Shaping an antibody Fv against a helix-turn-helix regulator

The starting design is an antibody Fv set against a helix-turn-helix transcriptional regulator from Pseudomonadota. Every structure and binding change here is a computed prediction, not a laboratory observation.

Target sequence: MRQLAQAVGLSEKRLQAGFMSLYGQSVHGCLLQARMDAAAGLLRRGCSVTETAYSIGFSSLSHFIKAFKAHRGATPKAWLRGAAQ

Starting design: VH: DVQLQESGPSLVKPSQTLSLTCSVTGDSITINIWSWIRKFPGNRLEYMGYVHSRGYTLYNPSLKSRISITRDTSKNQYYLDLNSVTTEDTATYYCANVPLLYWGQGTLVTVSA VL: DIVLTQSPATLSVTPGNSVSLSCRASQSIDFTLHWYQQKSHESPRLLIKYVSTLESGIPSRFRGRGRGTRFRLSINSVETEDFGMYFCQQLYKDIRTFGGGTKLEIK

Modelled complex:
Amino acid sequence: MRQLAQAVGLSEKRLQAGFMSLYGQSVHGCLLQARMDAAAGLLRRGCSVTETAYSIGFSSLSHFIKAFKAHRGATPKAWLRGAAQ
Amino acid sequence: DVQLQESGPSLVKPSQTLSLTCSVTGDSITINIWSWIRKFPGNRLEYMGYVHSRGYTLYNPSLKSRISITRDTSKNQYYLDLNSVTTEDTATYYCANVPLLYWGQGTLVTVSA
Amino acid sequence: DIVLTQSPATLSVTPGNSVSLSCRASQSIDFTLHWYQQKSHESPRLLIKYVSTLESGIPSRFRGRGRGTRFRLSINSVETEDFGMYFCQQLYKDIRTFGGGTKLEIK
């Protein structure tokens, strides 16, 4: 957030307000959504849950599993089981 | 196109350290996960471990005390060091990305007195 | 450590016939099993992901099935280009492990 705000010449408060007005969600929320979509792609390509978590920038496997479940409605393995069908 | 190429010595003496380099072109090792695999003379494959672009490593427990996988992002290379080798470490060594889609050609390393 | 046991070790077949290769896991790995092919003097090639999903460019004569501890790779009407080594590989645990391989050779 701070780095992005500085790059475009805005305060963090103004950047978040402008992004919320334009997209209907926070900058952090959109970034998390994109990372979870990328994670789904990596899993389908044959990456393990651990490999996927590290590839999208998580350092805690449990935090990744929780975030993925919140985004996709199931744990990574359960989601893959349904997608593999 | 992603290409991986192994390099290093083809002969290593017992008790020495086996050191190999993987040179990557067509992709940056600052992204994704990069691994080492070996194939023994009986055609048995062993996944040795990986290094993540952010520095995380995962090693096969059977090699944990002997293996180190490191990288040099400025050279777009990553490395295998296997300490205290014996003749049982004679194998063809491959570097590969994760999920093991792109592989190097492999390099045979013989451990012999 | 998850051990994958492949059988038979060698399978001789006349081109045009169909074959089935076995992979058994020492514990349930659910559906997290891939199949690789390695021809002489080549690097391994991914054939099938997650038991049954063919990798792009792999002919439809290859088919995988199974779940849990028992898996099979079938090749319908074997072609001369299919001879070589076949390995199963699990990713249920953090460290991937391979089966001992099945050599498919001409009868």
């Amino acid at each position: 957030m701070r780095q992005l705000a500085q790059a475009v010449g805005l305060s963090e408060k103004r950047l978040q307000a402008g992004f919320m007005s334009l997209y209907g969600q926070s900058v952090h929320g959109c970034l998390l959504q994109a990372r979870m979509d990328a994670a789904a792609g990596l899993l389908r390509r044959g990456c393990s849950v651990t490999e996927t978590a590290y590839s999208i920038g998580f350092s805690s496997l449990s935090h990744f599993i929780k975030a993925f479940k919140a985004h996709r409605g199931a744990t990574p393995k359960a989601w893959l089981r349904g997608a593999a069908q | 196109d992603v290409q991986l190429q192994e390099s290093g010595p083809s002969l290593v003496k017992p008790s020495q350290t086996l050191s190999l380099t993987c040179s990557v072109t067509g992709d940056s090792i600052t992204i994704n996960i990069w691994s080492w695999i070996r194939k023994f003379p009986g055609n048995r494959l062993e996944y040795m471990g990986y290094v993540h672009s952010r520095g995380y490593t995962l090693y096969n427990p059977s090699l944990k005390s002997r293996i180190s996988i490191t990288r040099d992002t400025s050279k777009n290379q990553y490395y295998l060091d296997l300490n205290s080798v014996t003749t049982e470490d004679t194998a063809t060594y491959y570097c590969a990305n994760v999920p093991l889609l792109y592989w190097g050609q492999g390099t045979l390393v013989t451990v012999s007195a | 450590d998850i051990v994958l046991t492949q059988s038979p070790a060698t399978l001789s077949v006349t081109p045009g016939n169909s074959v089935s290769l076995s992979c058994r896991a020492s514990q349930s790995i659910d559906f997290t099993l891939h199949w690789y092919q390695q021809k002489s003097h080549e690097s391994p090639r991914l054939l099938i992901k997650y038991v049954s999903t063919l990798e792009s460019g792999i002919p439809s004569r290859f088919r995988g099935r199974g779940r849990g501890t028992r898996f099979r790779l079938s090749i319908n009407s074997v072609e001369t280009e299919d001879f070589g080594m076949y390995f199963c590989q699990q990713l249920y645990k953090d460290i991937r492990t391979f089966g001992g391989g099945t050599k498919l050779e001409i009868k």

Residues are numbered sequentially along each chain, without an antibody numbering scheme. The Fv sits over the target's G46–S48 loop and neighboring helices. Heavy-chain P99 rests on target R45, G46 and C47, while heavy-chain I33, Y50 and V98 surround target E51, the salt-bridge partner of light-chain R96. Light-chain Y50 lies against target L43, R44, G46 and L80, and light-chain D30 and F31 meet the helix bearing target R81. Each round is compared with the reference, the best design so far.

What happens with heavy-chain Y56->G + light-chain K49->H + light-chain Y92->A? Predicted binding is essentially unchanged. Framework position 49 trades contact with target R45 for a hydrogen bond to the target's R44 backbone. Heavy-chain Y56 only grazed the target, but shortening light-chain Y92 gives up contact with target K77, and heavy-chain H52 loses its backbone bonds to target Y54 and S55. These contacts may be dispensable or compensated. The reference stays.

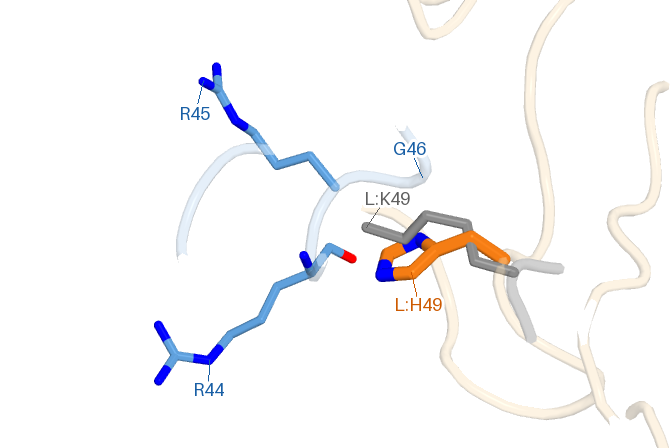
Light-chain K49->H beside target R44, R45 and G46, with the old side chain gray, the new one orange and target residues blue. The close-ups each come from a single predicted structure, whose polar contacts are dashed; only those that persist from model to model count as bonds in the text.

How does heavy-chain Y56->F + light-chain Y50->R fare? It is predicted to impair binding severely, and no reliable complex emerges. Light-chain Y50, in CDR-L2, bonded to the backbone of target L43 and C47 while covering nonpolar surface. Arginine would plausibly fit poorly there, bringing positive charge near target R44, though the heavy-chain replacement is not tested separately.

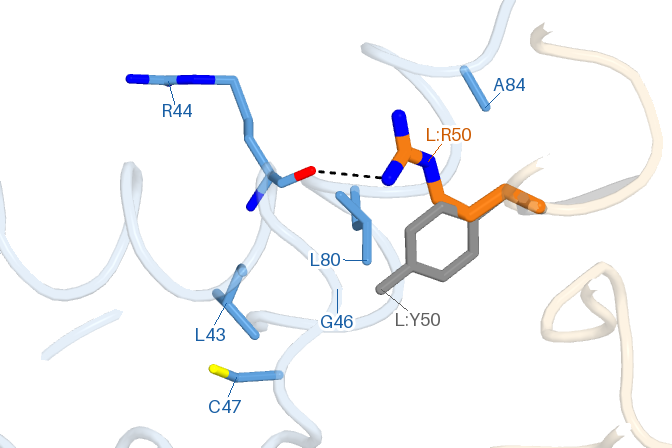
Light-chain Y50->R among target L43, R44, G46, C47, L80 and A84.

What about heavy-chain H52->Q + light-chain F31->W + light-chain H34->S? Predicted binding is greatly impaired, with the Fv's placement uncertain. Heavy-chain H52 lay against target Y54 and S55, light-chain F31 against target L80, R81 and A84, and light-chain H34 just brushed target G46. Losing the histidine ring or crowding the helix with tryptophan could each contribute.

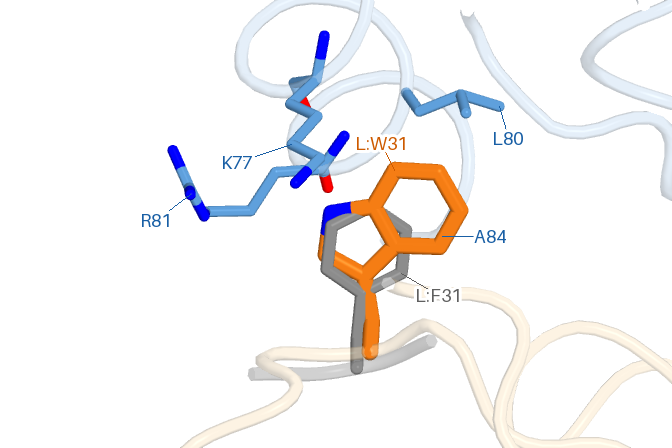
Light-chain F31->W, overlaid on the earlier pose, with target K77, L80, R81 and A84.

What does heavy-chain I33->Y + H52->M + R54->F do? This set is predicted to impair binding sharply and yields no trustworthy arrangement. Heavy-chain I33 touched target E51, and heavy-chain R54 skimmed target G57. The new rings may crowd this patch, while methionine lacks the flat face that heavy-chain H52 offered target Y54.

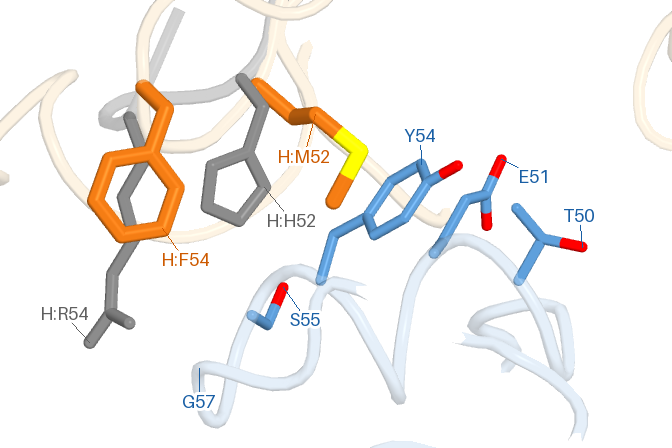
Heavy-chain H52->M + R54->F, overlaid on the earlier pose, near target T50, E51, Y54, S55 and G57.

Where does light-chain T32->Y + T53->R lead? The prediction shows no appreciable change in binding. Neither threonine made lasting contact. Now the tyrosine reaches target K77 and L80, and the arginine grazes target R44, A83 and A84, but heavy-chain H52 loses its hydrogen bonds. Extra contact does not guarantee a better design, and the reference stands.

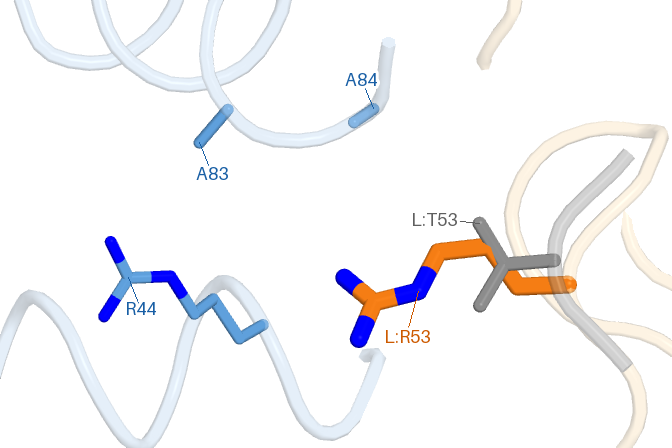
Light-chain T53->R near target R44, A83 and A84.

And light-chain F31->R + L91->R + R96->K? A large impairment of binding is predicted, without a dependable model of the complex. Arginines replace nonpolar groups that lay against target L80, R81 and A84 and against target S48, and one may be repelled by target R81. Lysine keeps the charge of light-chain R96 but may not both pair with target E51 and reach the target's G46 backbone.

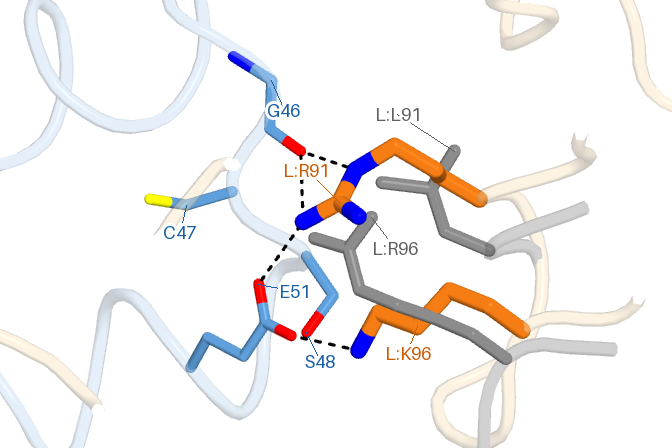
Light-chain L91->R + R96->K with target G46, C47, S48 and E51.

How does heavy-chain N32->F + light-chain T53->R turn out? It is predicted to impair binding greatly, leaving the docking unresolved. Neither original residue held the target steadily, so the contacts offer no explanation. The same arginine was tolerated alongside light-chain T32->Y, but that different setting cannot establish the phenylalanine as the cause.

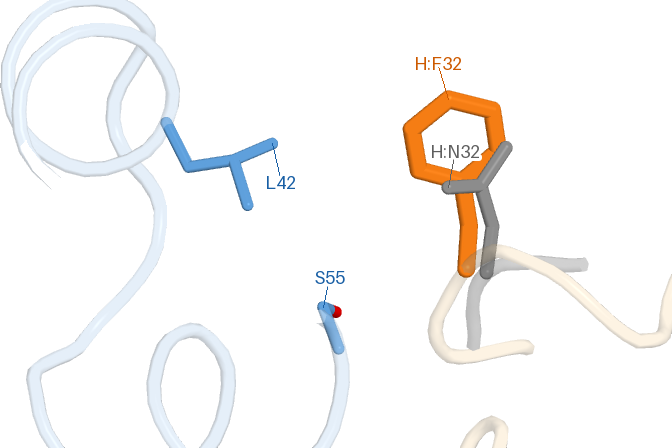
Heavy-chain N32->F, overlaid on the earlier pose, near target L42 and S55.

What follows from heavy-chain I29->S + L101->E? The pair is predicted to improve binding greatly. In CDR-H3, leucine only brushed target R45, whereas glutamate forms a salt bridge with it. Position 29 makes no steady contact before or after, and light-chain Y50 loses its bond to target C47. Charge pairing is the likely source of the gain, although the serine could help indirectly. Both replacements enter the new reference.

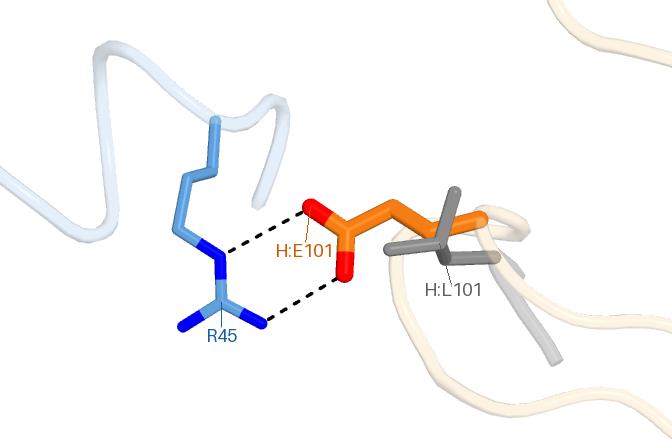
Heavy-chain L101->E beside target R45.

What comes of heavy-chain T30->L + light-chain F31->Y + light-chain D94->I? Binding is predicted to be heavily impaired. Heavy-chain position 30 still only skims target R45. The tyrosine gains a hydrogen bond to the target's K77 backbone but leaves target A84, and isoleucine drops the aspartate's bond to target T50. New contacts elsewhere, including heavy-chain I31 against target L42 and R45, apparently do not compensate.

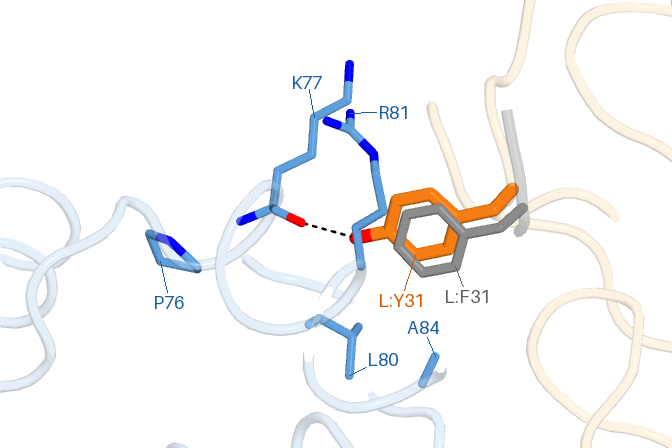
Light-chain F31->Y with target P76, K77, L80, R81 and A84.

How about light-chain D30->S + L91->I? This is predicted to impair binding substantially. Serine hydrogen-bonds to target R81 where aspartate made a salt bridge, and isoleucine touches target S48 as leucine did. Light-chain H34 and Y50 gain bonds to the target loop's backbone, so the missing charge pair is the likeliest explanation.

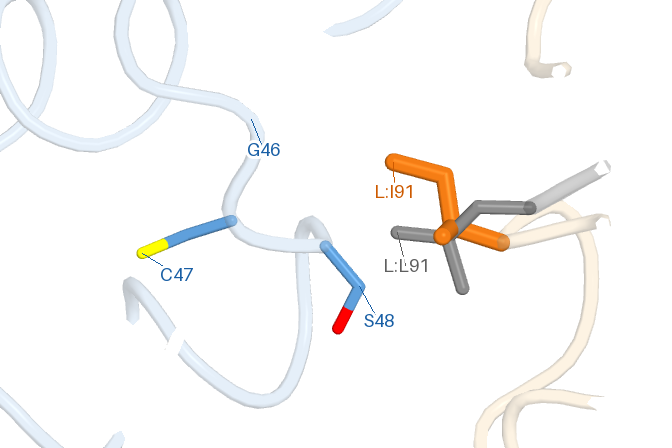
Light-chain L91->I beside target G46, C47 and S48.

What is the effect of heavy-chain P99->L + light-chain Y50->F? Predicted binding is badly impaired, and the Fv finds no convincing position. Proline fitted against target R45, G46 and C47 and probably stiffened CDR-H3. Phenylalanine keeps a ring but lacks the hydroxyl available for bonding to the target's L43 backbone. Either loss could matter.

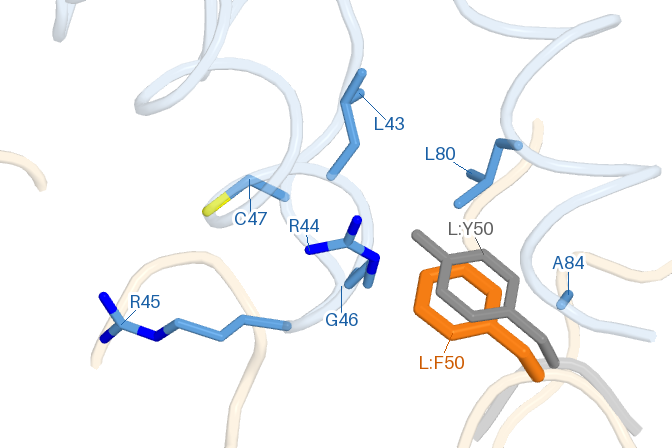
Light-chain Y50->F, overlaid on the earlier pose, with target L43 through C47, L80 and A84.

What happens with heavy-chain N97->H + heavy-chain E101->Q + light-chain Y50->W? These are predicted to impair binding clearly, though less drastically. Both heavy-chain positions lose touch with target R45, and neutral glutamine cannot keep the salt bridge, consistent with that charge being useful. Tryptophan retains the backbone bond to target L43 and gains contact with target C47 while leaving target R44 and A84. A ring that donates a hydrogen bond may partly stand in for tyrosine.

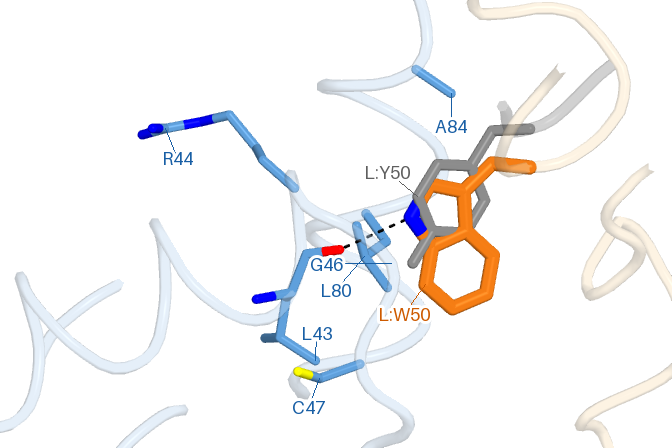
Light-chain Y50->W among target L43, R44, G46, C47, L80 and A84.

How does heavy-chain Y50->F + light-chain D30->T do? The model predicts greatly impaired binding. Phenylalanine keeps contact with target E51 and adds target Y54, but threonine hardly reaches target R81. As with serine at this position, backbone bonds gained elsewhere do not seem to replace the salt bridge, although the lost tyrosine hydroxyl may also count.

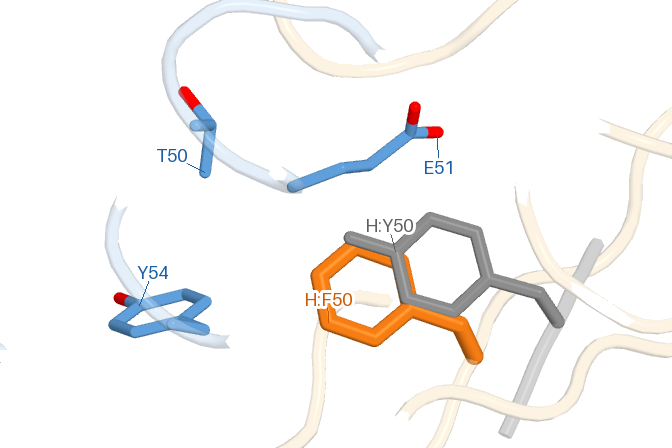
Heavy-chain Y50->F near target T50, E51 and Y54.

And heavy-chain Y50->F + heavy-chain P99->I + light-chain D94->S? The combination is predicted to impair binding severely, with no credible docking. It alters contacts with target E51, the R45–C47 stretch and T50 together. Isoleucine, like leucine, may be too bulky where proline met the target loop, but neither is tested alone.

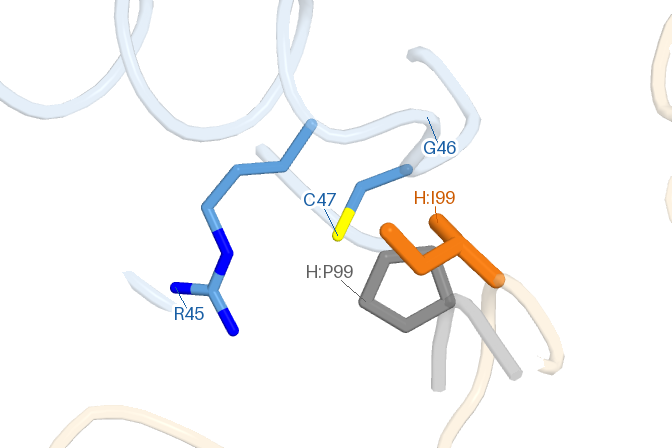
Heavy-chain P99->I, overlaid on the earlier pose, against target R45, G46 and C47.

What does heavy-chain N32->F + heavy-chain H52->Y + light-chain L91->N bring? It is predicted to improve binding clearly. Phenylalanine lies against target L42 and S55, where asparagine only grazed S55. Tyrosine settles against target E51 and Y54, replacing the histidine's now faint contacts. Light-chain N91 exchanges contact with target S48 for a hydrogen bond to the target's G46 backbone. Heavy-chain T30 and R54 gain bonds to target R45 and Y54 respectively, while heavy-chain V98 leaves target E51 and light-chain D94 releases target T50. Aromatic coverage and a small polar group at the loop plausibly share the credit. Since N32->F also appeared in a losing round, its context seems to matter. All three replacements are kept.

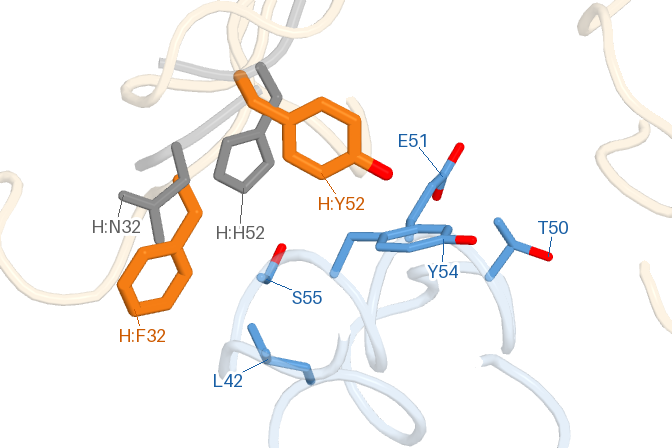
Heavy-chain H52->Y + N32->F with target L42, T50, E51, Y54 and S55.

The best design therefore carries heavy-chain I29->S + N32->F + H52->Y + L101->E and light-chain L91->N. It has a confidently modelled interface and is predicted to improve binding greatly over the start.

Final design: VH: DVQLQESGPSLVKPSQTLSLTCSVTGDSSTIFIWSWIRKFPGNRLEYMGYVYSRGYTLYNPSLKSRISITRDTSKNQYYLDLNSVTTEDTATYYCANVPLEYWGQGTLVTVSA VL: DIVLTQSPATLSVTPGNSVSLSCRASQSIDFTLHWYQQKSHESPRLLIKYVSTLESGIPSRFRGRGRGTRFRLSINSVETEDFGMYFCQQNYKDIRTFGGGTKLEIK

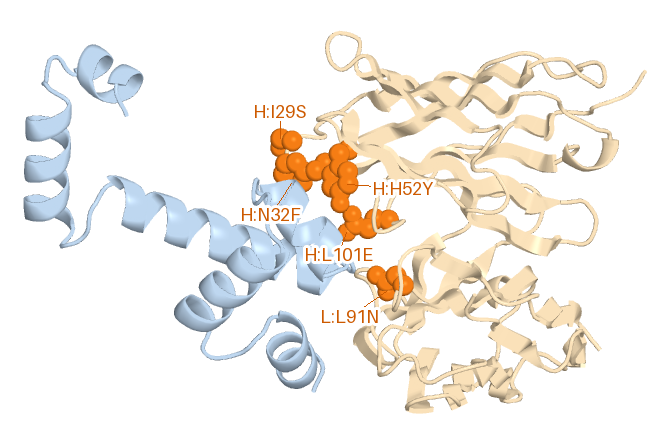
The whole final complex, with the target pale blue, the binder pale orange and side chains that differ from the start as orange spheres.

So what does this target want? The predictions favor complementary charges: heavy-chain E101 for target R45, light-chain D30 for target R81, and light-chain R96 for target E51. At the target's G46 loop they favor compact heavy-chain P99 and small, polar light-chain N91. Along the helices they favor rings: light-chain Y50, with its hydrogen bond, at target L43; light-chain F31 at target L80 and R81; and heavy-chain F32, Y50 and Y52 across target L42, E51, Y54 and S55.

They weigh against neutralizing the acids that face target arginines, swapping the proline for a branched side chain, removing the hydroxyl from either chain's Y50, or putting arginine at light-chain 31, 50 or 91. Because every round combines replacements, these preferences remain inferences about individual positions.